Designing a minibinder for a STAS domain protein

The target is a STAS domain-containing protein from Geodermatophilaceae.

Target sequence: MTAVTPPPAGTARTEVVVGDAGLICARGHLTSLGADLVRGTADRLRDSGHRRVVLDLRGVRGADDDALRILRELHSEFALAGGELLIRS

Starting binder sequence: PLRVPIGDVEQEFDSGEAFIEFVRIQSDWFIKMVRKAKSREKKEYWKKNLRDFLEYTREAAEIVARELNLDEEEAQRIFEEMEEAINSN

Folding the sequences together gives this model.
Amino acid sequence: MTAVTPPPAGTARTEVVVGDAGLICARGHLTSLGADLVRGTADRLRDSGHRRVVLDLRGVRGADDDALRILRELHSEFALAGGELLIRS
Amino acid sequence: PLRVPIGDVEQEFDSGEAFIEFVRIQSDWFIKMVRKAKSREKKEYWKKNLRDFLEYTREAAEIVARELNLDEEEAQRIFEEMEEAINSN
Repeated sequence: MTAVTPPPAGTARTEVVVGDAGLICARGHLTSLGADLVRGTADRLRDSGHRRVVLDLRGVRGADDDALRILRELHSEFALAGGELLIRS
Repeated sequence: PLRVPIGDVEQEFDSGEAFIEFVRIQSDWFIKMVRKAKSREKKEYWKKNLRDFLEYTREAAEIVARELNLDEEEAQRIFEEMEEAINSN
């Protein structure tokens, strides 16, 4: 009665897949949490030596305003650090 | 590949070990954001995000550990370290 069961697979609002060579793919509705996880992943890839990170948003059909703000900030941070965040949308 | 639900996000990992490494890396990033925040409002925002993230990943880690026979003590130790970091910031 009081136990919380994790939701079944496939009920998430945001899906994130990290690919080879600095690729991050997102699908569905990009929530604030989804954007934070993308940001953390991108930052770690840059810190590990990926000057260029590709964020593939072509599977994203909507996004929270906060999520879009996070991605704009991330894009600027990459540029300031001498790297590149390529957003495909 | 292993699909792990983290709150309203589902993220794909190559293995259970990759998931645990991700939890540590992402938690360190949230702690960095707490430390960088200049106002109490922003610090509390990032602390809440970190607590939510750890709660979601703890639930997921229990599922992953059972299915992949991972060292549950090592996973639990990582979560305990992150909780201590929250309390000290």

Every structure and binding outcome here is a computed prediction, and nothing was measured.

The first step makes D8→F + Q26→I in the starting binder. Loop residue D8 pairs its backbone with target R13 and T14, rests against R13 and T31, and hydrogen-bonds to T31. Q26, in the first helix, touches target L37 and hydrogen-bonds to the backbone of target D36. Does predicted binding improve? No, it declines sharply, and no reliable complex emerges. Both new side chains lack hydrogen-bonding groups, but this step cannot apportion the blame. The starting design remains the running best.

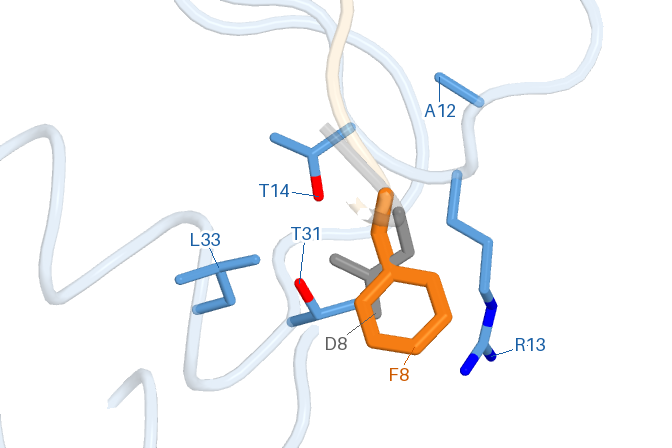
D8→F laid onto the earlier pose, with the old side chain gray, the new one orange, and target residues including R13, T14 and T31 blue. Dashes in these pictures mark polar contacts in a single prediction; a bond that most other predictions lack is treated as absent in the text.

Binder I63, in the second helix, lies against target P6. Would an I63→Y variant beat the running best? Probably not; they are predicted to be about even. The tyrosine finds no lasting contact, suggesting that touching P6 matters little. The mutation is not kept.

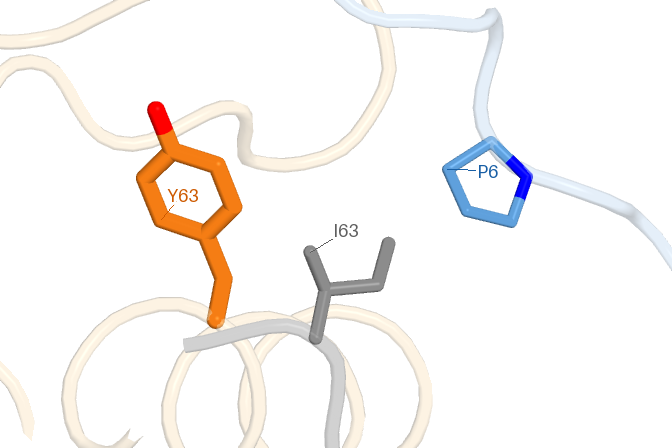
I63→Y with target P6.

Binder G7, in the first strand, grazes target L33, while F30, in the first helix, leans on target D36. Is modelled binding tighter, looser or the same with G7→L + F30→Q? Much looser, with no dependable placement on the target. Leucine may restrict a backbone that needs glycine's freedom, or the aromatic ring may be missed; neither is tested alone.

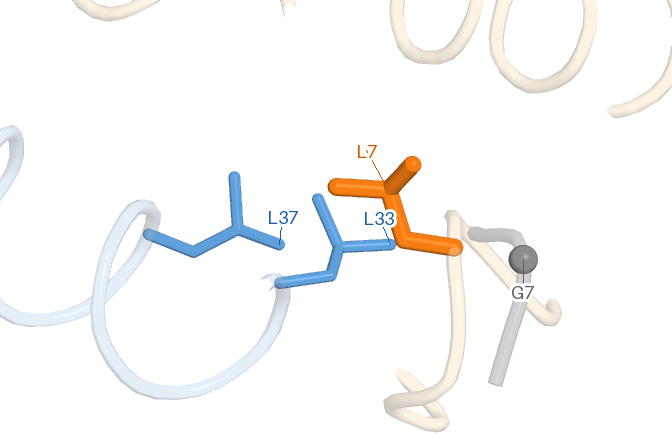
G7→L laid onto the earlier pose, near target L33 and L37.

Binder V9, in the second strand, nestles against target T14, L33 and L37. Which way does V9→L shift predicted affinity? Downward. Leucine keeps those neighbors and adds target G34 and a backbone hydrogen bond to R13, but the binder moves, and its D8 loses backbone pairing with target R13 and T14. The longer side chain seems to fit only by disturbing the strand, so valine stays.

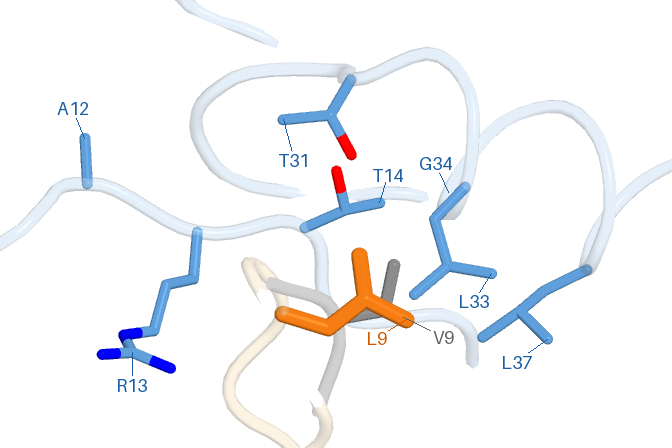
V9→L among target R13, T14, L33, G34 and L37.

Against the same target patch of T14, L33 and L37, does V9→N improve computed binding? No, it falls steeply, and the binder has no convincing position. Asparagine is fairly small, but its polar amide is probably a poor match for the target's leucines.

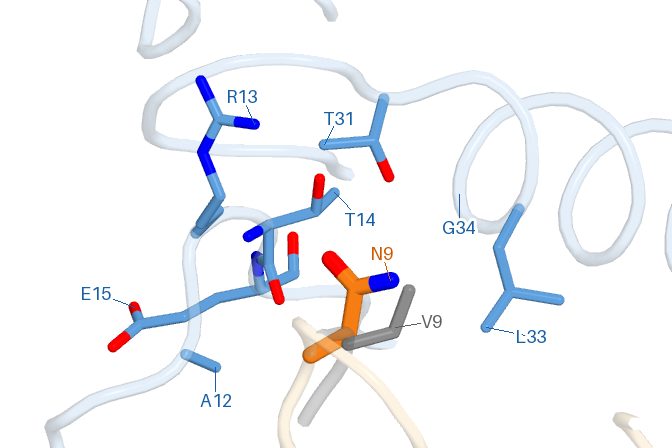
V9→N laid onto the earlier pose, near target T14, L33 and G34.

Binder Q26 and F30 face the target helix at D36, with Q26 also touching L37. Would Q26→S + F30→V outdo the running best? Probably not; it is predicted to fall far short, without a trustworthy complex. Both replacements are smaller and may fail to reach the helix, though their separate effects are unknown.

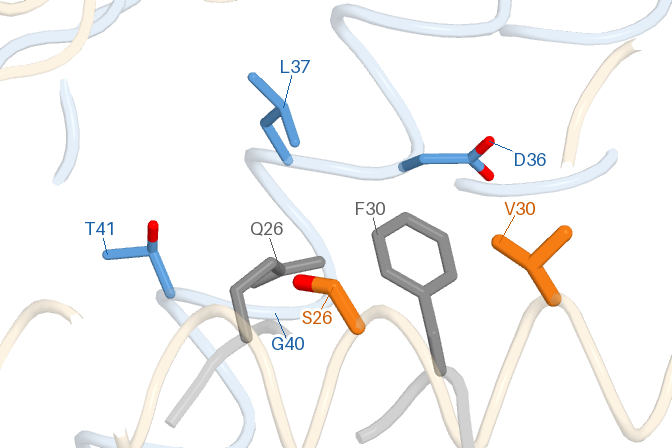
Q26→S + F30→V beside target D36, L37, G40 and T41.

Binder Q11, in the second strand, rests on target V16. Is Q11→D expected to bind more tightly, more loosely or the same? More loosely. Aspartate still touches V16, but binder E12 loses its backbone pairing with that residue, and new hydrogen bonds to the target backbone apparently do not compensate. A charged side chain with little taste for strands may be unwelcome beside this hydrophobic spot. Q11 stays.

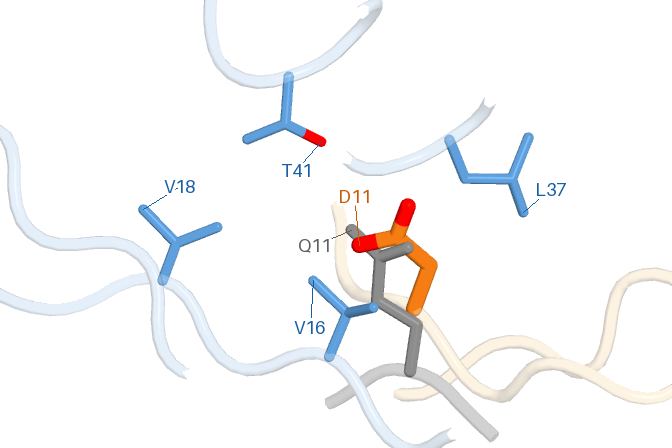
Q11→D near target V16, V18, L37 and T41.

Binder I6, in the first strand, brushes target L33 and L37, which V9 contacts along with T14. Where does I6→A + V9→F send predicted affinity? Far downward, with no credible bound arrangement. Since leucine already displaces the binder, phenylalanine is plausibly too large at position 9, but trimming I6 could also contribute.

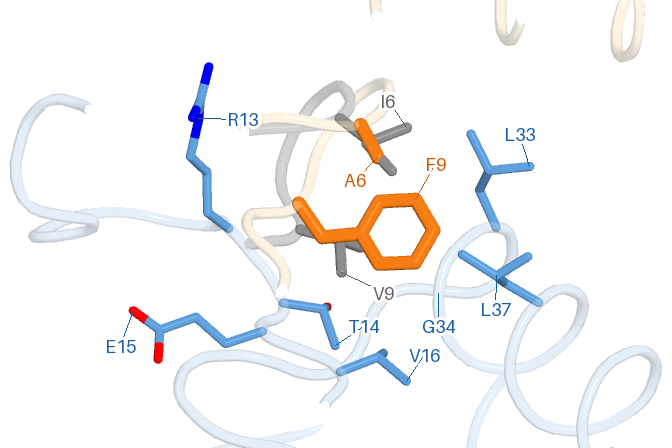
I6→A + V9→F near target T14, V16, L33 and L37.

The next step combines D8→F + I25→Y. Binder D8 engages target R13, T14 and T31, and I25, in the first helix, lies against target R44. Does modelled binding improve on the running best? No, it declines greatly, and the interface cannot be placed reliably. D8→F is shared with the first step, which casts suspicion on it without clearing the tyrosine.

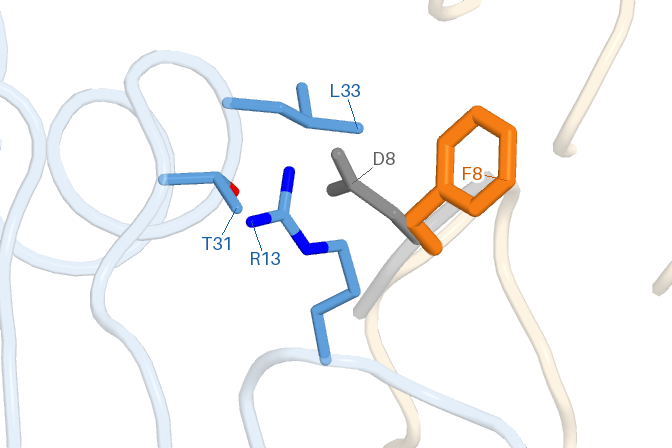
D8→F laid onto the earlier pose, near target R13, T31 and L33.

Would D8→L alone, replacing the aspartate that meets target R13, T14 and T31, beat the running best? Probably not; the prediction is far weaker, with no settled pose. Leucine branches much like aspartate but has neither its charge nor its oxygens. That points to polar chemistry as the requirement beside target R13 and T31.

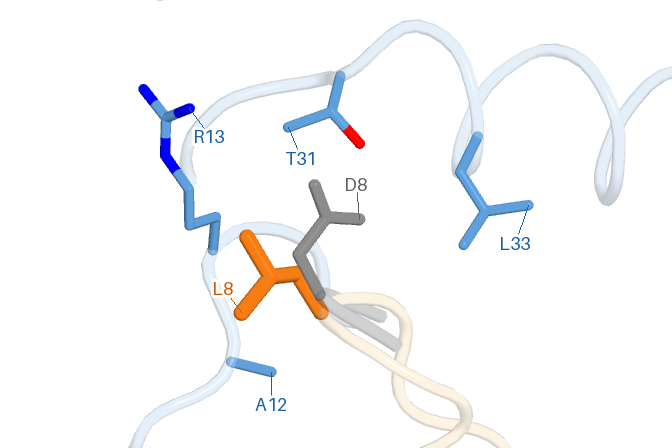
D8→L laid onto the earlier pose, near target R13, T31 and L33.

Binder M33, in the first helix, has no consistent target contact, whereas D8 sits against target R13 and T31. What is the predicted verdict on D8→Q + M33→Q: tighter, looser or the same? Much looser, and no reliable complex forms. Glutamine can hydrogen-bond but is longer and neutral, so polarity alone may not suffice. M33→Q could also disturb the binder's own fold.

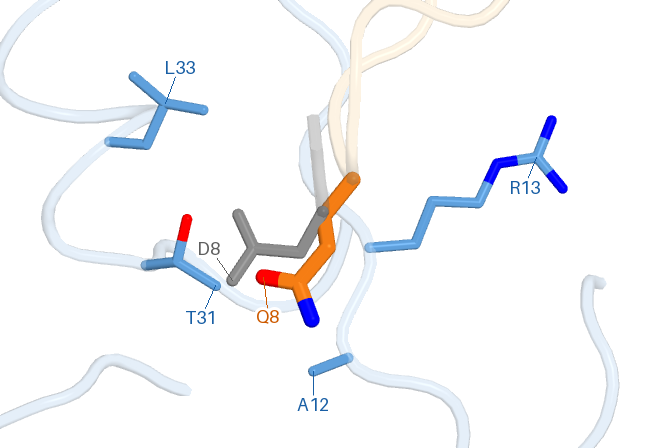
D8→Q near target A12, R13, T31 and L33.

Which way does D8→F by itself move expected affinity, given the aspartate's contacts with target R13, T14 and T31? Steeply downward, again without a dependable pose. This mutation is enough to account for the losses in both pairs that contained it, leaving Q26→I and I25→Y unjudged. A short, acidic side chain appears to suit this site best, and the starting design still stands.

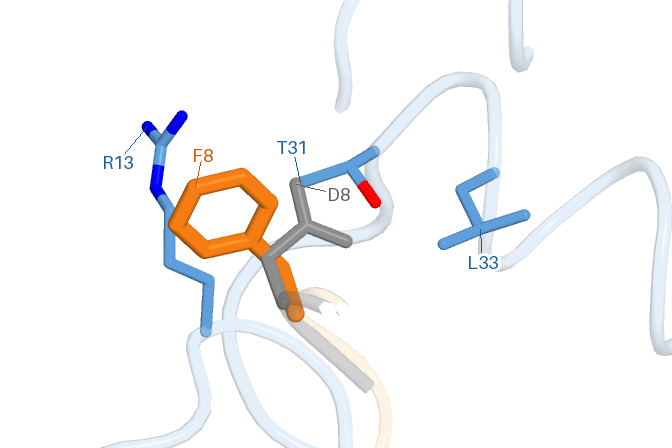
D8→F alone, laid onto the earlier pose near target R13, T31 and L33.

Binder W29, in the first helix, lies against target R39 and hydrogen-bonds to target D43. Does W29→Y improve predicted binding? Yes, it does. Tyrosine hydrogen-bonds to target D36 instead and fits against D36, R39 and G40. Binder Q26 gains a hydrogen bond to the backbone of target L37, although binder E12 loses its hold on target V16 and V17. The smaller ring probably sits more snugly by G40, which has no side chain in the way. This variant becomes the running best.

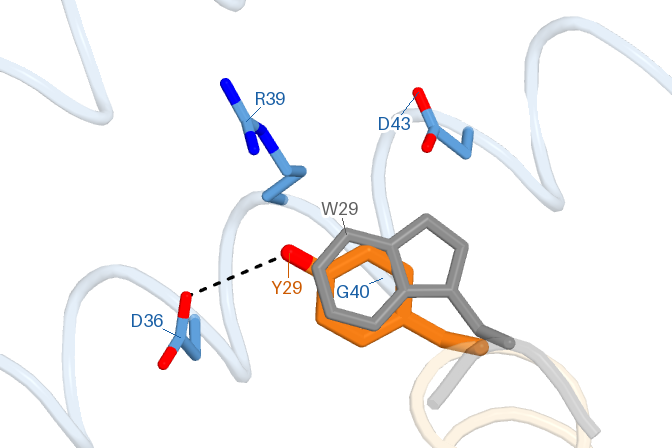
W29→Y with target D36, R39, G40 and D43.

With Y29 in place, binder V9 still faces target T14, L33 and L37. Would V9→L beat the new running best? Probably not; it is predicted to fall short. Leucine reaches the same residues, but the binder shifts, breaking backbone pairing between its D8 and target T14 and between its E10 and target V16. Seeing this in both backgrounds strengthens the inference that leucine is too long. Valine is retained.

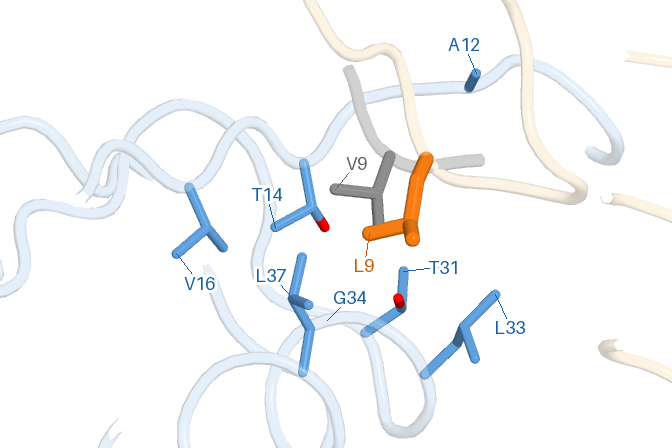
V9→L among target T14, V16, L33 and L37.

Binder Q11 rests on target V16. Binder Q26 now touches target L37 and G40 and hydrogen-bonds to T41 and the backbone of L37. Does Q11→V + Q26→H make computed binding tighter, looser or the same? Much tighter. Histidine keeps the glutamine's contacts and valine only grazes V16, so the contacts do not explain the gain. Valine may steady the strand, and histidine's ring may hold its polar atoms more rigidly, but neither can be credited alone. Both mutations join Y29 in the running best.

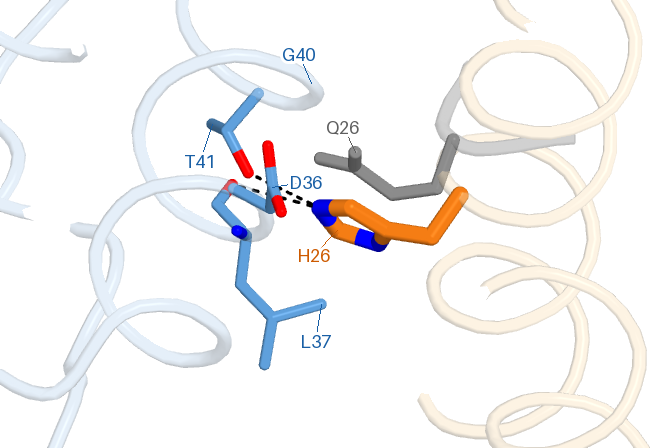
Q26→H with target D36, L37, G40 and T41.

Binder F53, in the second helix, now makes only glancing contact with target L37. In which direction does F53→M shift predicted affinity? Downward. Methionine brushes target L33 and L37, while binder Y29 loses its hydrogen bond to target D36 and binder K32 its salt bridge with target D43. The phenyl ring may brace the binder's first helix from within, so F53 stays.

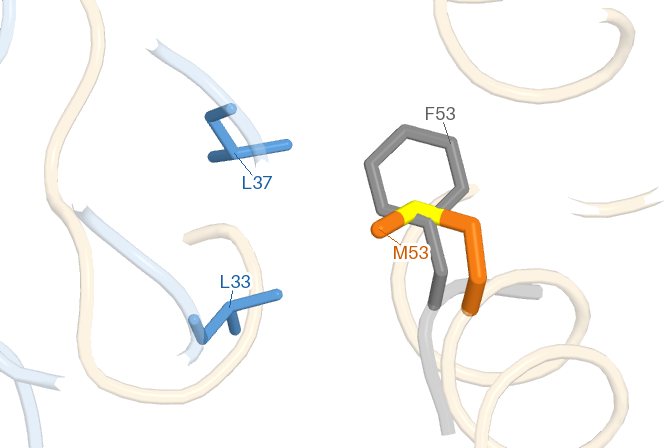
F53→M near target L33 and L37.

Binder V9 now contacts target T14, V16, L33 and L37, and Y56, in the second helix, covers L33. Does V9→T + Y56→V improve modelled binding? No, it drops heavily. Threonine keeps only T14 and L37, the new valine has no lasting contact, and binder H26 loses its hydrogen bond to the backbone of target L37. Uncovering target L33 is a likely cost, though the mutations cannot be separated. Neither is kept.

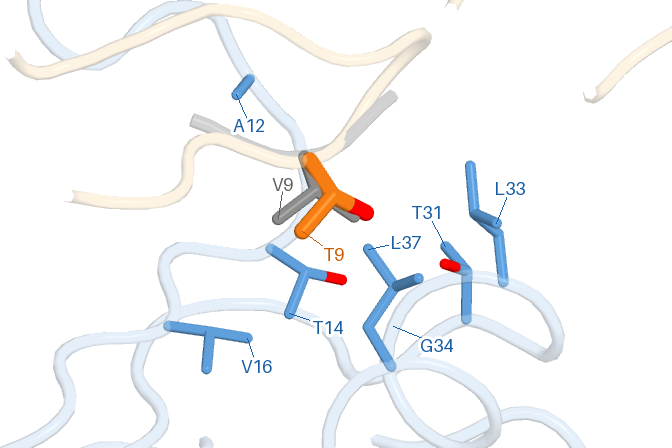
V9→T among target T14, V16, L33 and L37.

Binder E10, in the second strand, pairs its backbone with target T14 and V16, while its negative charge lies near that of target E15. Would E10→A beat the running best? Probably not; the predictions are about level. Alanine preserves the pairing and removes the like-charge encounter, suggesting that the backbone does the work here and any repulsion is minor. E10 stays.

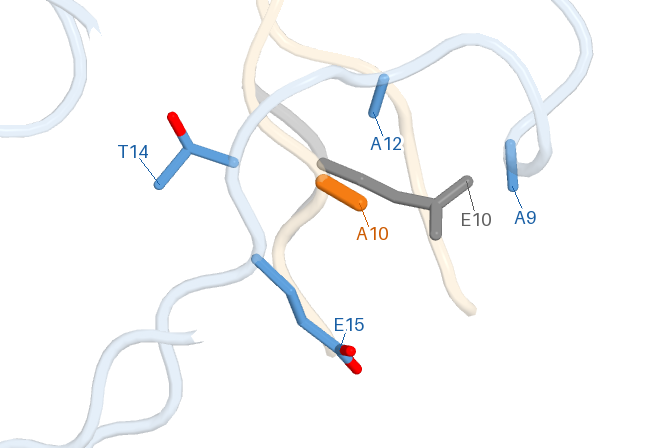
E10→A near target A12, T14 and E15.

The best design overall carries Q11→V + Q26→H + W29→Y. It is predicted to bind far better than the starting binder, with a confidently modelled interface.

Final binder sequence: PLRVPIGDVEVEFDSGEAFIEFVRIHSDYFIKMVRKAKSREKKEYWKKNLRDFLEYTREAAEIVARELNLDEEEAQRIFEEMEEAINSN

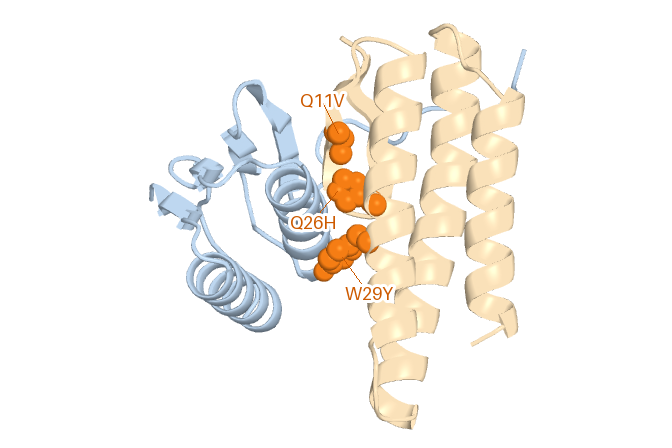
The final complex, with the target pale blue, the binder pale orange and the mutated side chains as orange spheres.

The predictions favor a binder that pairs a strand with target R13 to V16 and lays a helix along target D36 to R44. At binder position 8 they favor aspartate, beside target R13 and T31. At position 9 they favor valine, compact and hydrophobic, against target L33 and L37. Position 10 contributes mainly its backbone and tolerates alanine.

On the binder's helix, the models prefer tyrosine at 29, lying by target G40 and hydrogen-bonding to D36 and R39. Histidine at 26, reaching target L37 and T41, is favored together with valine at 11. Binder F53 is worth keeping, as probably are F30 and Y56, which were changed only in pairs. Salt bridges from binder R3, E21 and K32 to target E15, R44 and D43, respectively, complete the modelled interface but were not tested directly.

The predictions argue against hydrophobic replacements at binder position 8, larger or polar side chains at 9, and aspartate at 11. Above all, they discourage changes that leave target L33 uncovered or disturb the backbone pairing around target T14.